# Designing a nanobody against a Bacteroidales HEAT repeat protein

The target was a HEAT repeat domain-containing protein from Bacteroidales, possibly a single domain of it.

Target sequence: MDNKINEIEKINLQNDEDLVLLENYISTLPLNKELLIALFNLLERYPNFNFGEPGRVIHLMERYENNIYAPLLFDSLKRKPTKYTLWMLNRYLNSIPEEEQKEGIDLLKEIVAKDSNPEIVDEAIFFLQDYL

Starting nanobody, numbered sequentially along the chain: QVQLQESGGGLVEAGGSLRLSCLGSGLITNFLIVGWFRQAPGKEREFVASIAIYSGRTNYADSVKGRFTISRDNAKNTVYLQMSSLKPEDTAVYYCAGMLVDADNVWGQGTQVTVSS

Here is the predicted structure of the unmutated complex.
């Protein structure tokens, strides 16, 4: 069991059926930190794959307690922002008090200022508007 | 280079039973999860059932819950789909598929199941 969770980040996703198999598989696993790390790495590996709106993978990731979820989400965004992780950041910020939102808002501003991918910058600007 | 091969399809009357097999050319313990999908003529391929190889935990589409049972036999290197209370709507080509680490998923070539009224 221990090494199988880390292997999730290395699977290949080509179509919706692959996603169904992944979703069913991860639903059988314990919700530990290693799984969440692997899923963030998977999202970064597949930035353009359709995981849903947001879908079972993202919903599972959001079930983690914030003291585990938020640091890993922020680390993922610092490594490689994706449309899904930006959306997850916005959902996270909406779930916490305004006085706790500064770090996430600053991260959005940093992404707007520094990221070279215009689609990522546009998405970050879209979410940032809610906090201006 | 693991391959999957389905067998056990055929013609069966409504209300009948059929058992499909998915045999691996390599060890099925190399898969994280094995599943069955089906495709009726003119329709999109849809999920039927899956089994996580190590835990044995299963998932089923709502349309087959209570009628189909997925199982594995690691010694025979095979995943089974036991189908009961079959309906004409179950008529389809049935495919097994397995998820591997660091490789593309593996699909069988399919086996025809035809349920006559």

All structures and binding outcomes below were computed, not measured.

## CDR1 and CDR2 around the target's K4

The first mutant combined L32->Y and G35->K in CDR1 with R57->Y in CDR2. L32 had packed against the target's K4 and Y25, G35 had grazed its L21, and R57 had rested on its T28, hydrogen-bonding to the backbone. When modeled, the trio appeared to impair binding, and the starting design remained the baseline. No reliable pose emerged, so no single change could be blamed.

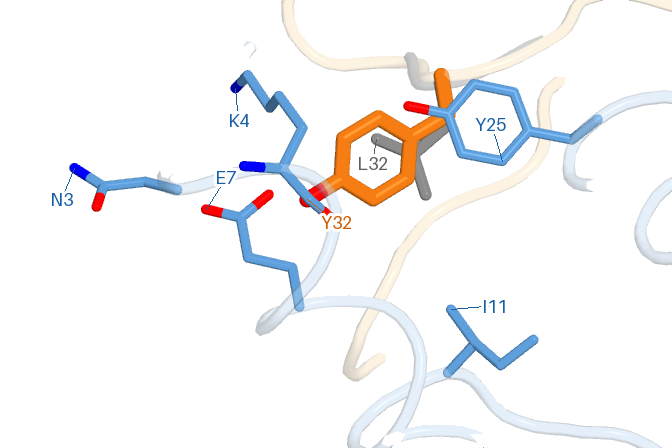
L32->Y overlaid on the baseline pose near target K4, E7, I11 and Y25, with the old side chain gray, the new one orange and target residues blue. These views use one predicted model apiece and draw its polar contacts as dashes; the discussion ignores those that don't recur across predictions.

Y54->H altered a CDR2 tyrosine that lay against the target's K4 and hydrogen-bonded to it. With this change, the modeled complex seemed more loosely bound. Its pose was uncertain, but the shorter histidine may have lost tyrosine's contacts without offering the lysine a complementary charge.

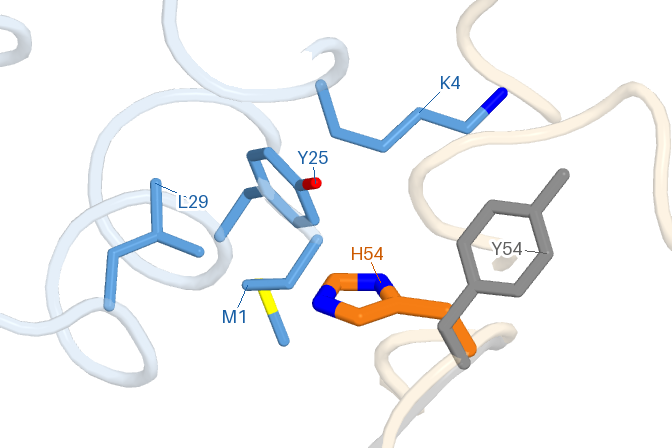
Y54->H overlaid on the baseline pose near target M1, K4 and Y25.

Y54->D replaced the same K4-facing tyrosine with a small acid. This mutant was predicted to gain a great deal of affinity and became the baseline. D54 packed against K4 and formed a salt bridge with it, while the binder's T29 gained a backbone hydrogen bond to the same lysine. Charge pairing probably suited this site better than a neutral ring did.

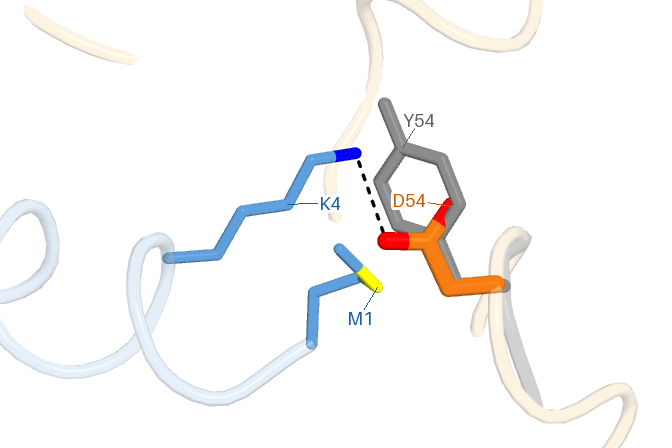
Y54->D beside target M1 and K4.

L32->E put another acid nearby, replacing the leucine that touched the target's K4 and Y25. The computed verdict on binding was much worse, and the change was dropped. No dependable pose was found. Glutamate may have been costly to bury against Y25, or repelled by the target's nearby E7; proximity to K4 was evidently not enough to favor an acid.

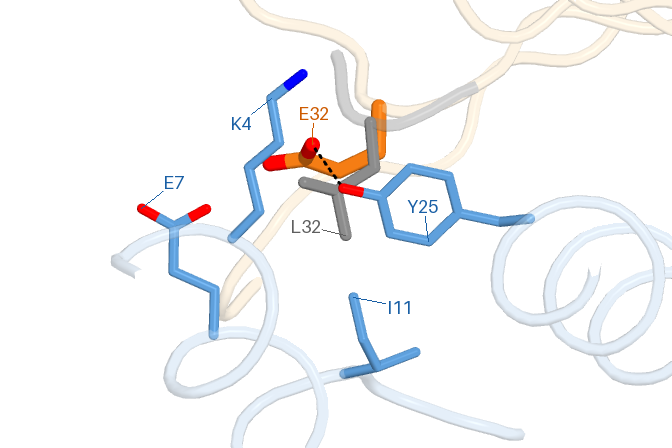
L32->E among target K4, E7, I11 and Y25.

## CDR3 and the hydrophobic center

V101->Y enlarged a CDR3 valine that packed against the target's helical residues E7 and K10. The prediction was a far worse binder. The mutant could not be placed with confidence, and the ring may simply have been too large to sit against the helix.

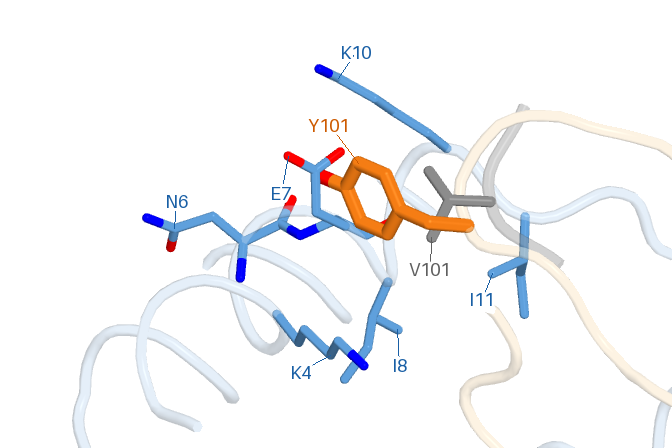
V101->Y overlaid on the baseline pose near target E7, K10 and I11.

A52->W in CDR2 came with L100->F and N105->V in CDR3. A52 had nestled against the target's Y25 and T28, L100 had brushed its I11, and N105 had hydrogen-bonded to its D18. Placed in the baseline, the set seemed strongly unfavorable to predicted binding. Again the pose was unresolved. Crowding by tryptophan and loss of the bond to D18 were both plausible, but could not be separated.

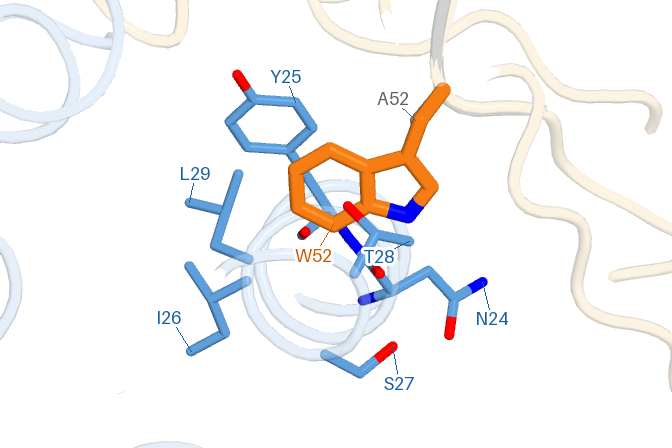
A52->W overlaid on the baseline pose near target N24, Y25 and T28.

The next mutant carried L32->M, V101->L and A103->F. L32 had contacted the target's K4 and Y25, V101 its E7 and K10, and A103 its N12 through a backbone hydrogen bond. In the model, these changes appeared to weaken binding. M32 packed on I11 and Y25, L101 retained only E7, and F103 kept the backbone bond. The binder's R45 gained a salt bridge to the target's E17, but its T29 lost the bond to K4. Looser contact with the helix bearing K4 and K10 may have outweighed the gains.

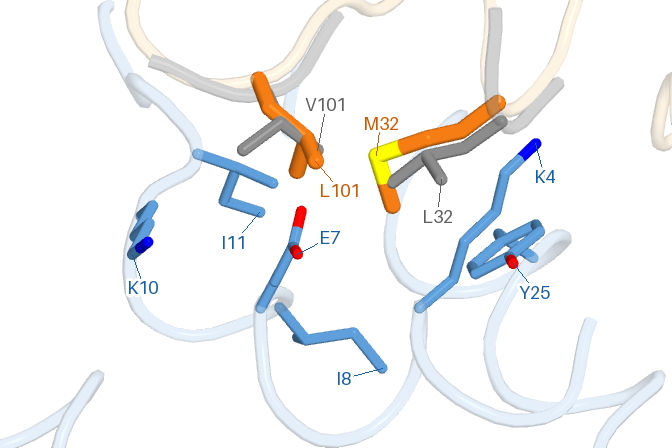
L32->M and V101->L near target K4, E7, K10, I11 and Y25.

I33->A, R57->G and M99->Y touched all three loops. I33 had packed on the target's L21, N24 and Y25, R57 on its T28, and M99 on its I11, L21 and L22. With these changes, the predicted complex seemed far more loosely bound. Y99 kept methionine's partners, but A33 made no lasting contact and G57 scarcely reached T28. Hydrogen bonds shifted elsewhere too. Lost packing at binder position 33 was a likely contributor, though it was not isolated.

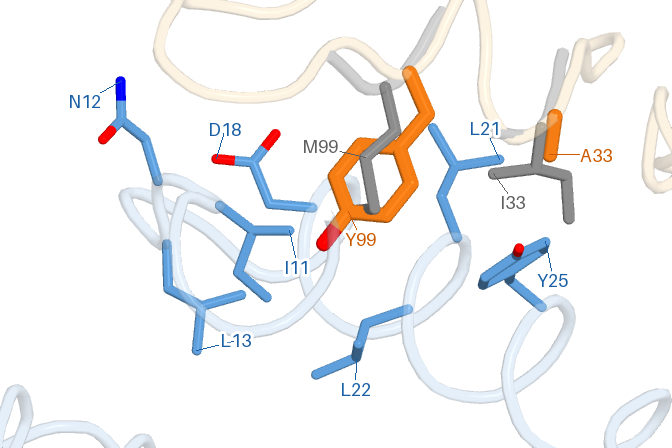
M99->Y and I33->A near target I11, L21, L22 and Y25.

I28->L, R57->N and M99->L followed. I28, in CDR1, had no persistent target contact, whereas R57 lay on the target's T28 and M99 on its I11, L21 and L22. This mutant was expected to gain affinity, and all three changes entered the baseline. L28 stayed out of contact, N57 both packed on and hydrogen-bonded to T28, and L99 touched D18, L21 and L22. The binder's D54 gained a hydrogen bond to the target's Y25, while some packing was lost elsewhere. The new polar contacts may have helped, but no single change could be credited.

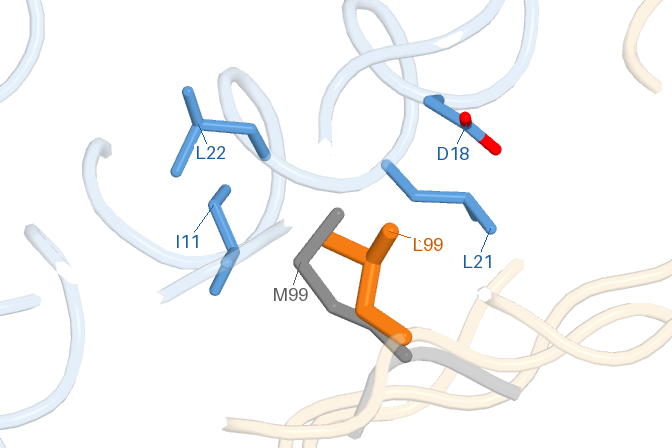
M99->L among target I11, D18, L21 and L22.

I33->F was combined with L100->I and D104->N. I33 had covered the target's L21, N24 and Y25, L100 had skimmed its I11, and D104 had bonded to its N12 and leaned on its Q14. Predicted binding worsened sharply. F33 no longer reached L21, I100 remained marginal, and N104 bonded to Q14 instead of N12. The binder's framework residues F37 and F47 traded the target's E17 and V20 for N24, which lost its hydrogen bond to the binder's S50. This rearrangement suggested that the larger ring might have displaced the binding face.

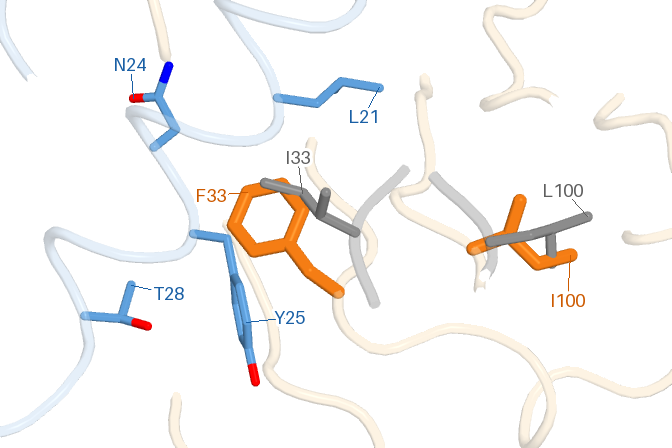
I33->F and L100->I, with target L21, N24, Y25 and T28.

## The rim and floor of the interface

D102->E lengthened a CDR3 residue whose backbone hydrogen-bonded to that of the target's K10. The prediction was essentially no change in binding, so D102 was retained. E102 kept the backbone bond and added packing and a salt bridge with K10. An ion pair between flexible, probably exposed side chains may have gained little over their interactions with water.

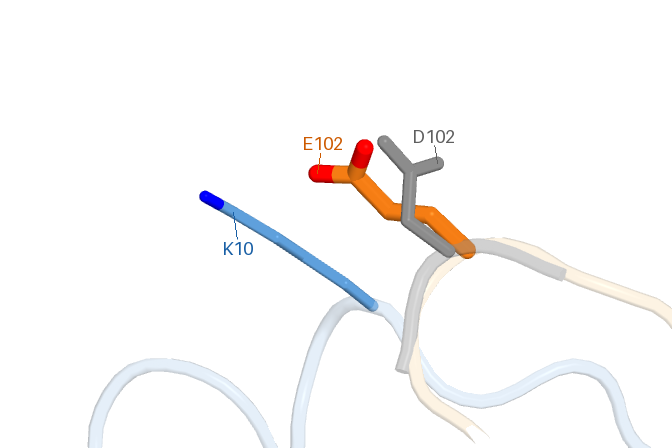
D102->E beside target K10.

D54->S removed the acid that, in the current baseline, hydrogen-bonded to the target's Y25. It seemed unfavorable to binding in the model. S54 held no steady contact, probably because it was too short for Y25 and lacked a charge to attract the target's K4.

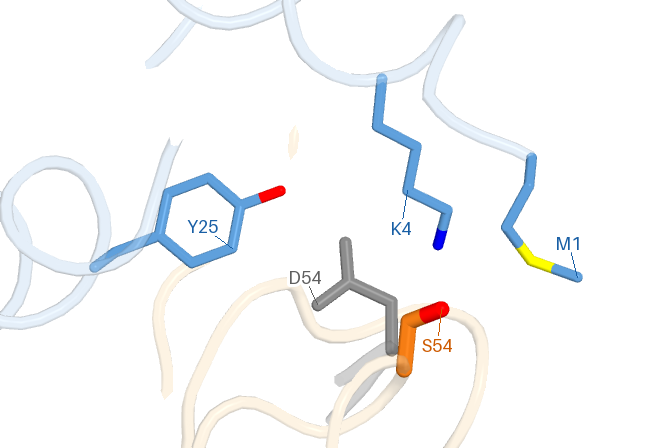
D54->S near target M1, K4 and Y25.

G35->S added a side chain where glycine only just met the target's L21. As modeled, it appeared to impair binding severely. S35 touched L21 and N24 only lightly, yet the binder's F37 left E17, S50 lost its bond to N24, and D54 lost its bond to Y25. The target seemed to need the space that glycine left open, a reading also consistent with the earlier mutant containing G35->K.

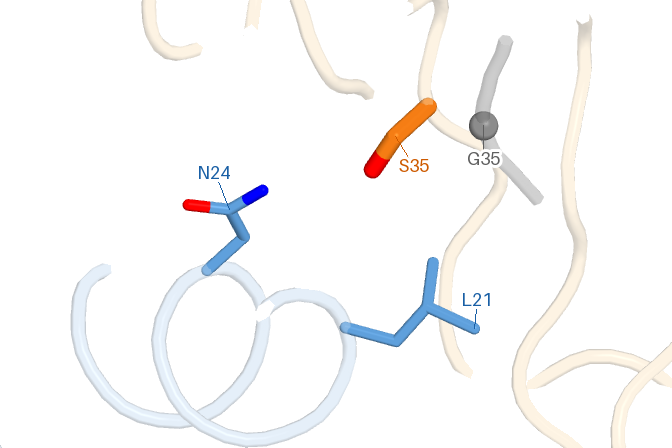
G35->S beside target L21 and N24.

T29->S, D54->N and V101->L were then made together. T29 had formed a backbone hydrogen bond with the target's K4, D54 had bonded to its Y25, and V101 had packed on its E7 and K10. The resulting complex seemed more loosely bound in the prediction. S29 lost contact, N54 merely packed on K4, and L101 again touched E7 alone. Either the missing charge or the poorer fit of leucine could have contributed.

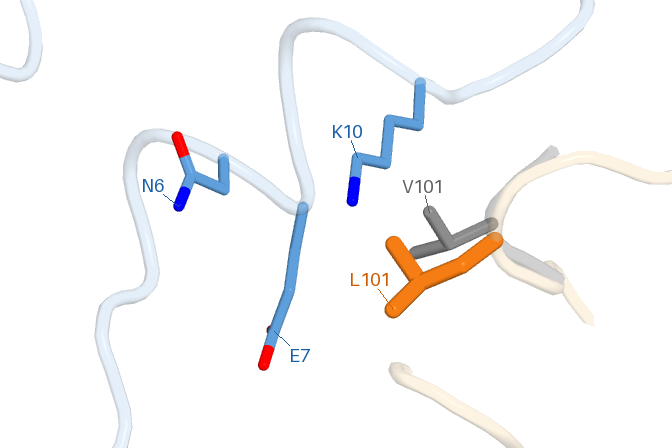
V101->L near target N6, E7 and K10.

## CDR3 and CDR2 along the target's K10 to T28

D102->Q neutralized the residue that paired its backbone with the target's K10. This mutant was predicted to keep roughly the baseline's affinity and was not adopted. Q102 packed on K10 without the backbone bond. Together with the glutamate result, this suggested that charge mattered little here.

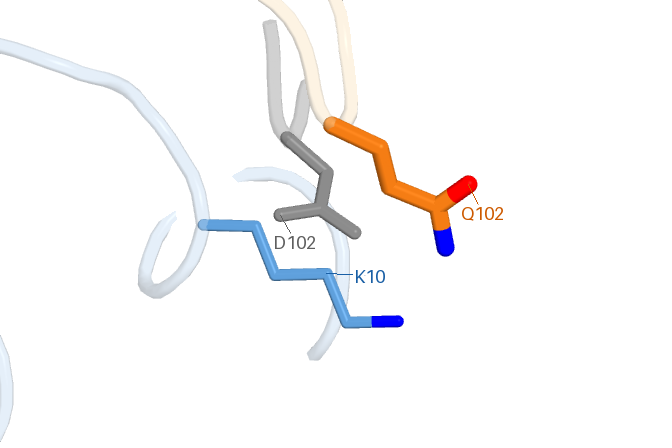
D102->Q beside target K10.

L99->M restored the original residue where leucine packed on the target's D18, L21 and L22. The computed binding verdict was steady, and leucine stayed. M99 regained I11 in place of D18 and kept both target leucines. Either aliphatic side chain apparently filled this patch, so position 99 was unlikely to explain the earlier three-change improvement by itself.

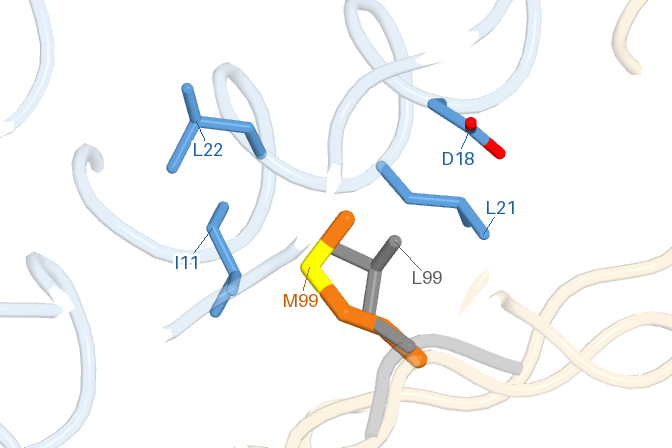
L99->M among target I11, D18, L21 and L22.

N105->T changed a CDR3 asparagine that packed on the target's D18 and hydrogen-bonded to both D18 and the backbone of N12. The prediction was a better binder, which became the baseline. T105 kept only the hydrogen bond to D18, and the neighboring D104 gained one to the target's Q14, while the binder's D54 lost its bond to Y25. The contacts did not clearly explain the gain, although a branched threonine may have steadied the loop while still donating a hydrogen bond.

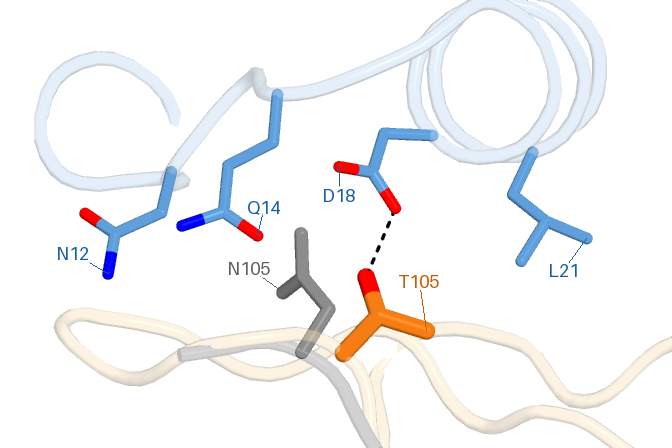
N105->T near target N12, Q14, D18 and L21.

N57->S shortened a CDR2 residue that by now simply packed on the target's T28. It seemed inconsequential for predicted binding, and N57 was kept. Serine made the same contact, suggesting that a small polar side chain sufficed.

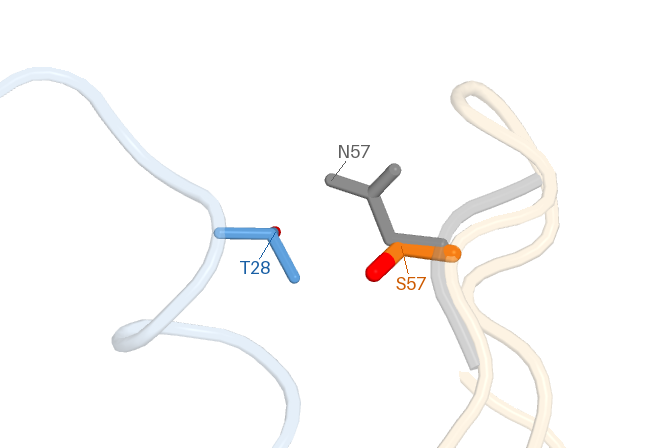
N57->S beside target T28.

## The interface as a whole

The best design carried I28->L, Y54->D, R57->N, M99->L and N105->T. It was predicted to bind far better than the starting nanobody, with a confidently modeled interface.

Final sequence: QVQLQESGGGLVEAGGSLRLSCLGSGLLTNFLIVGWFRQAPGKEREFVASIAIDSGNTNYADSVKGRFTISRDNAKNTVYLQMSSLKPEDTAVYYCAGLLVDADTVWGQGTQVTVSS

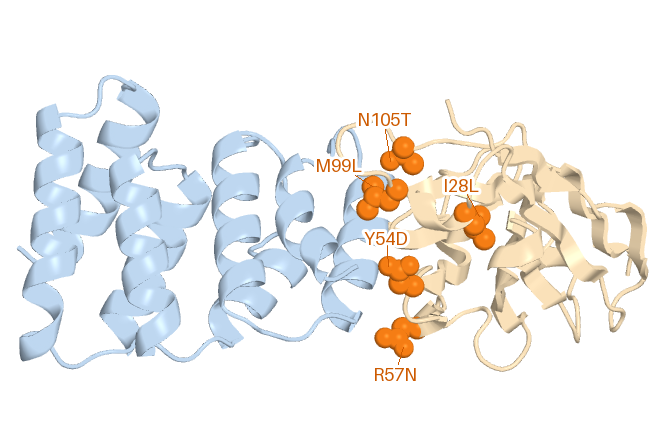
The whole final complex, with the target pale blue, the binder pale orange and side chains that differ from the start as orange spheres.

The predictions favored a binder that covered the target's I11, L21, L22 and Y25 with medium-sized aliphatic side chains: leucine at 32, isoleucine at 33, and leucine or methionine at 99. Glycine at 35 appeared to leave necessary room, and a compact valine at 101 suited the target's E7 and K10. The nanobody framework also contributed, with F37, R45, F47 and W107 meeting the target's E17, V20 and L21.

Around this center, the clearest predicted gain came from aspartate at binder position 54, which in the final model paired with the target's K4 and packed on its M1. Threonine at 105 was favored opposite the target's D18. The backbone of A103 and residue D104 held the target's N12 and Q14 loop, and the binder's S50 bonded to N24. Binder positions 57 and 102 were more permissive, accepting asparagine or serine at the former and aspartate, glutamate or glutamine at the latter.

The predictions disfavored an acid at binder position 32, even a small side chain at 35, tyrosine at 101, and the neutral replacements tried at 54. Resizing I33 or enlarging A52 also looked risky, although that evidence came only from combined changes. Overall, they favored a close fit and one well-placed charge over added bulk or additional contacts.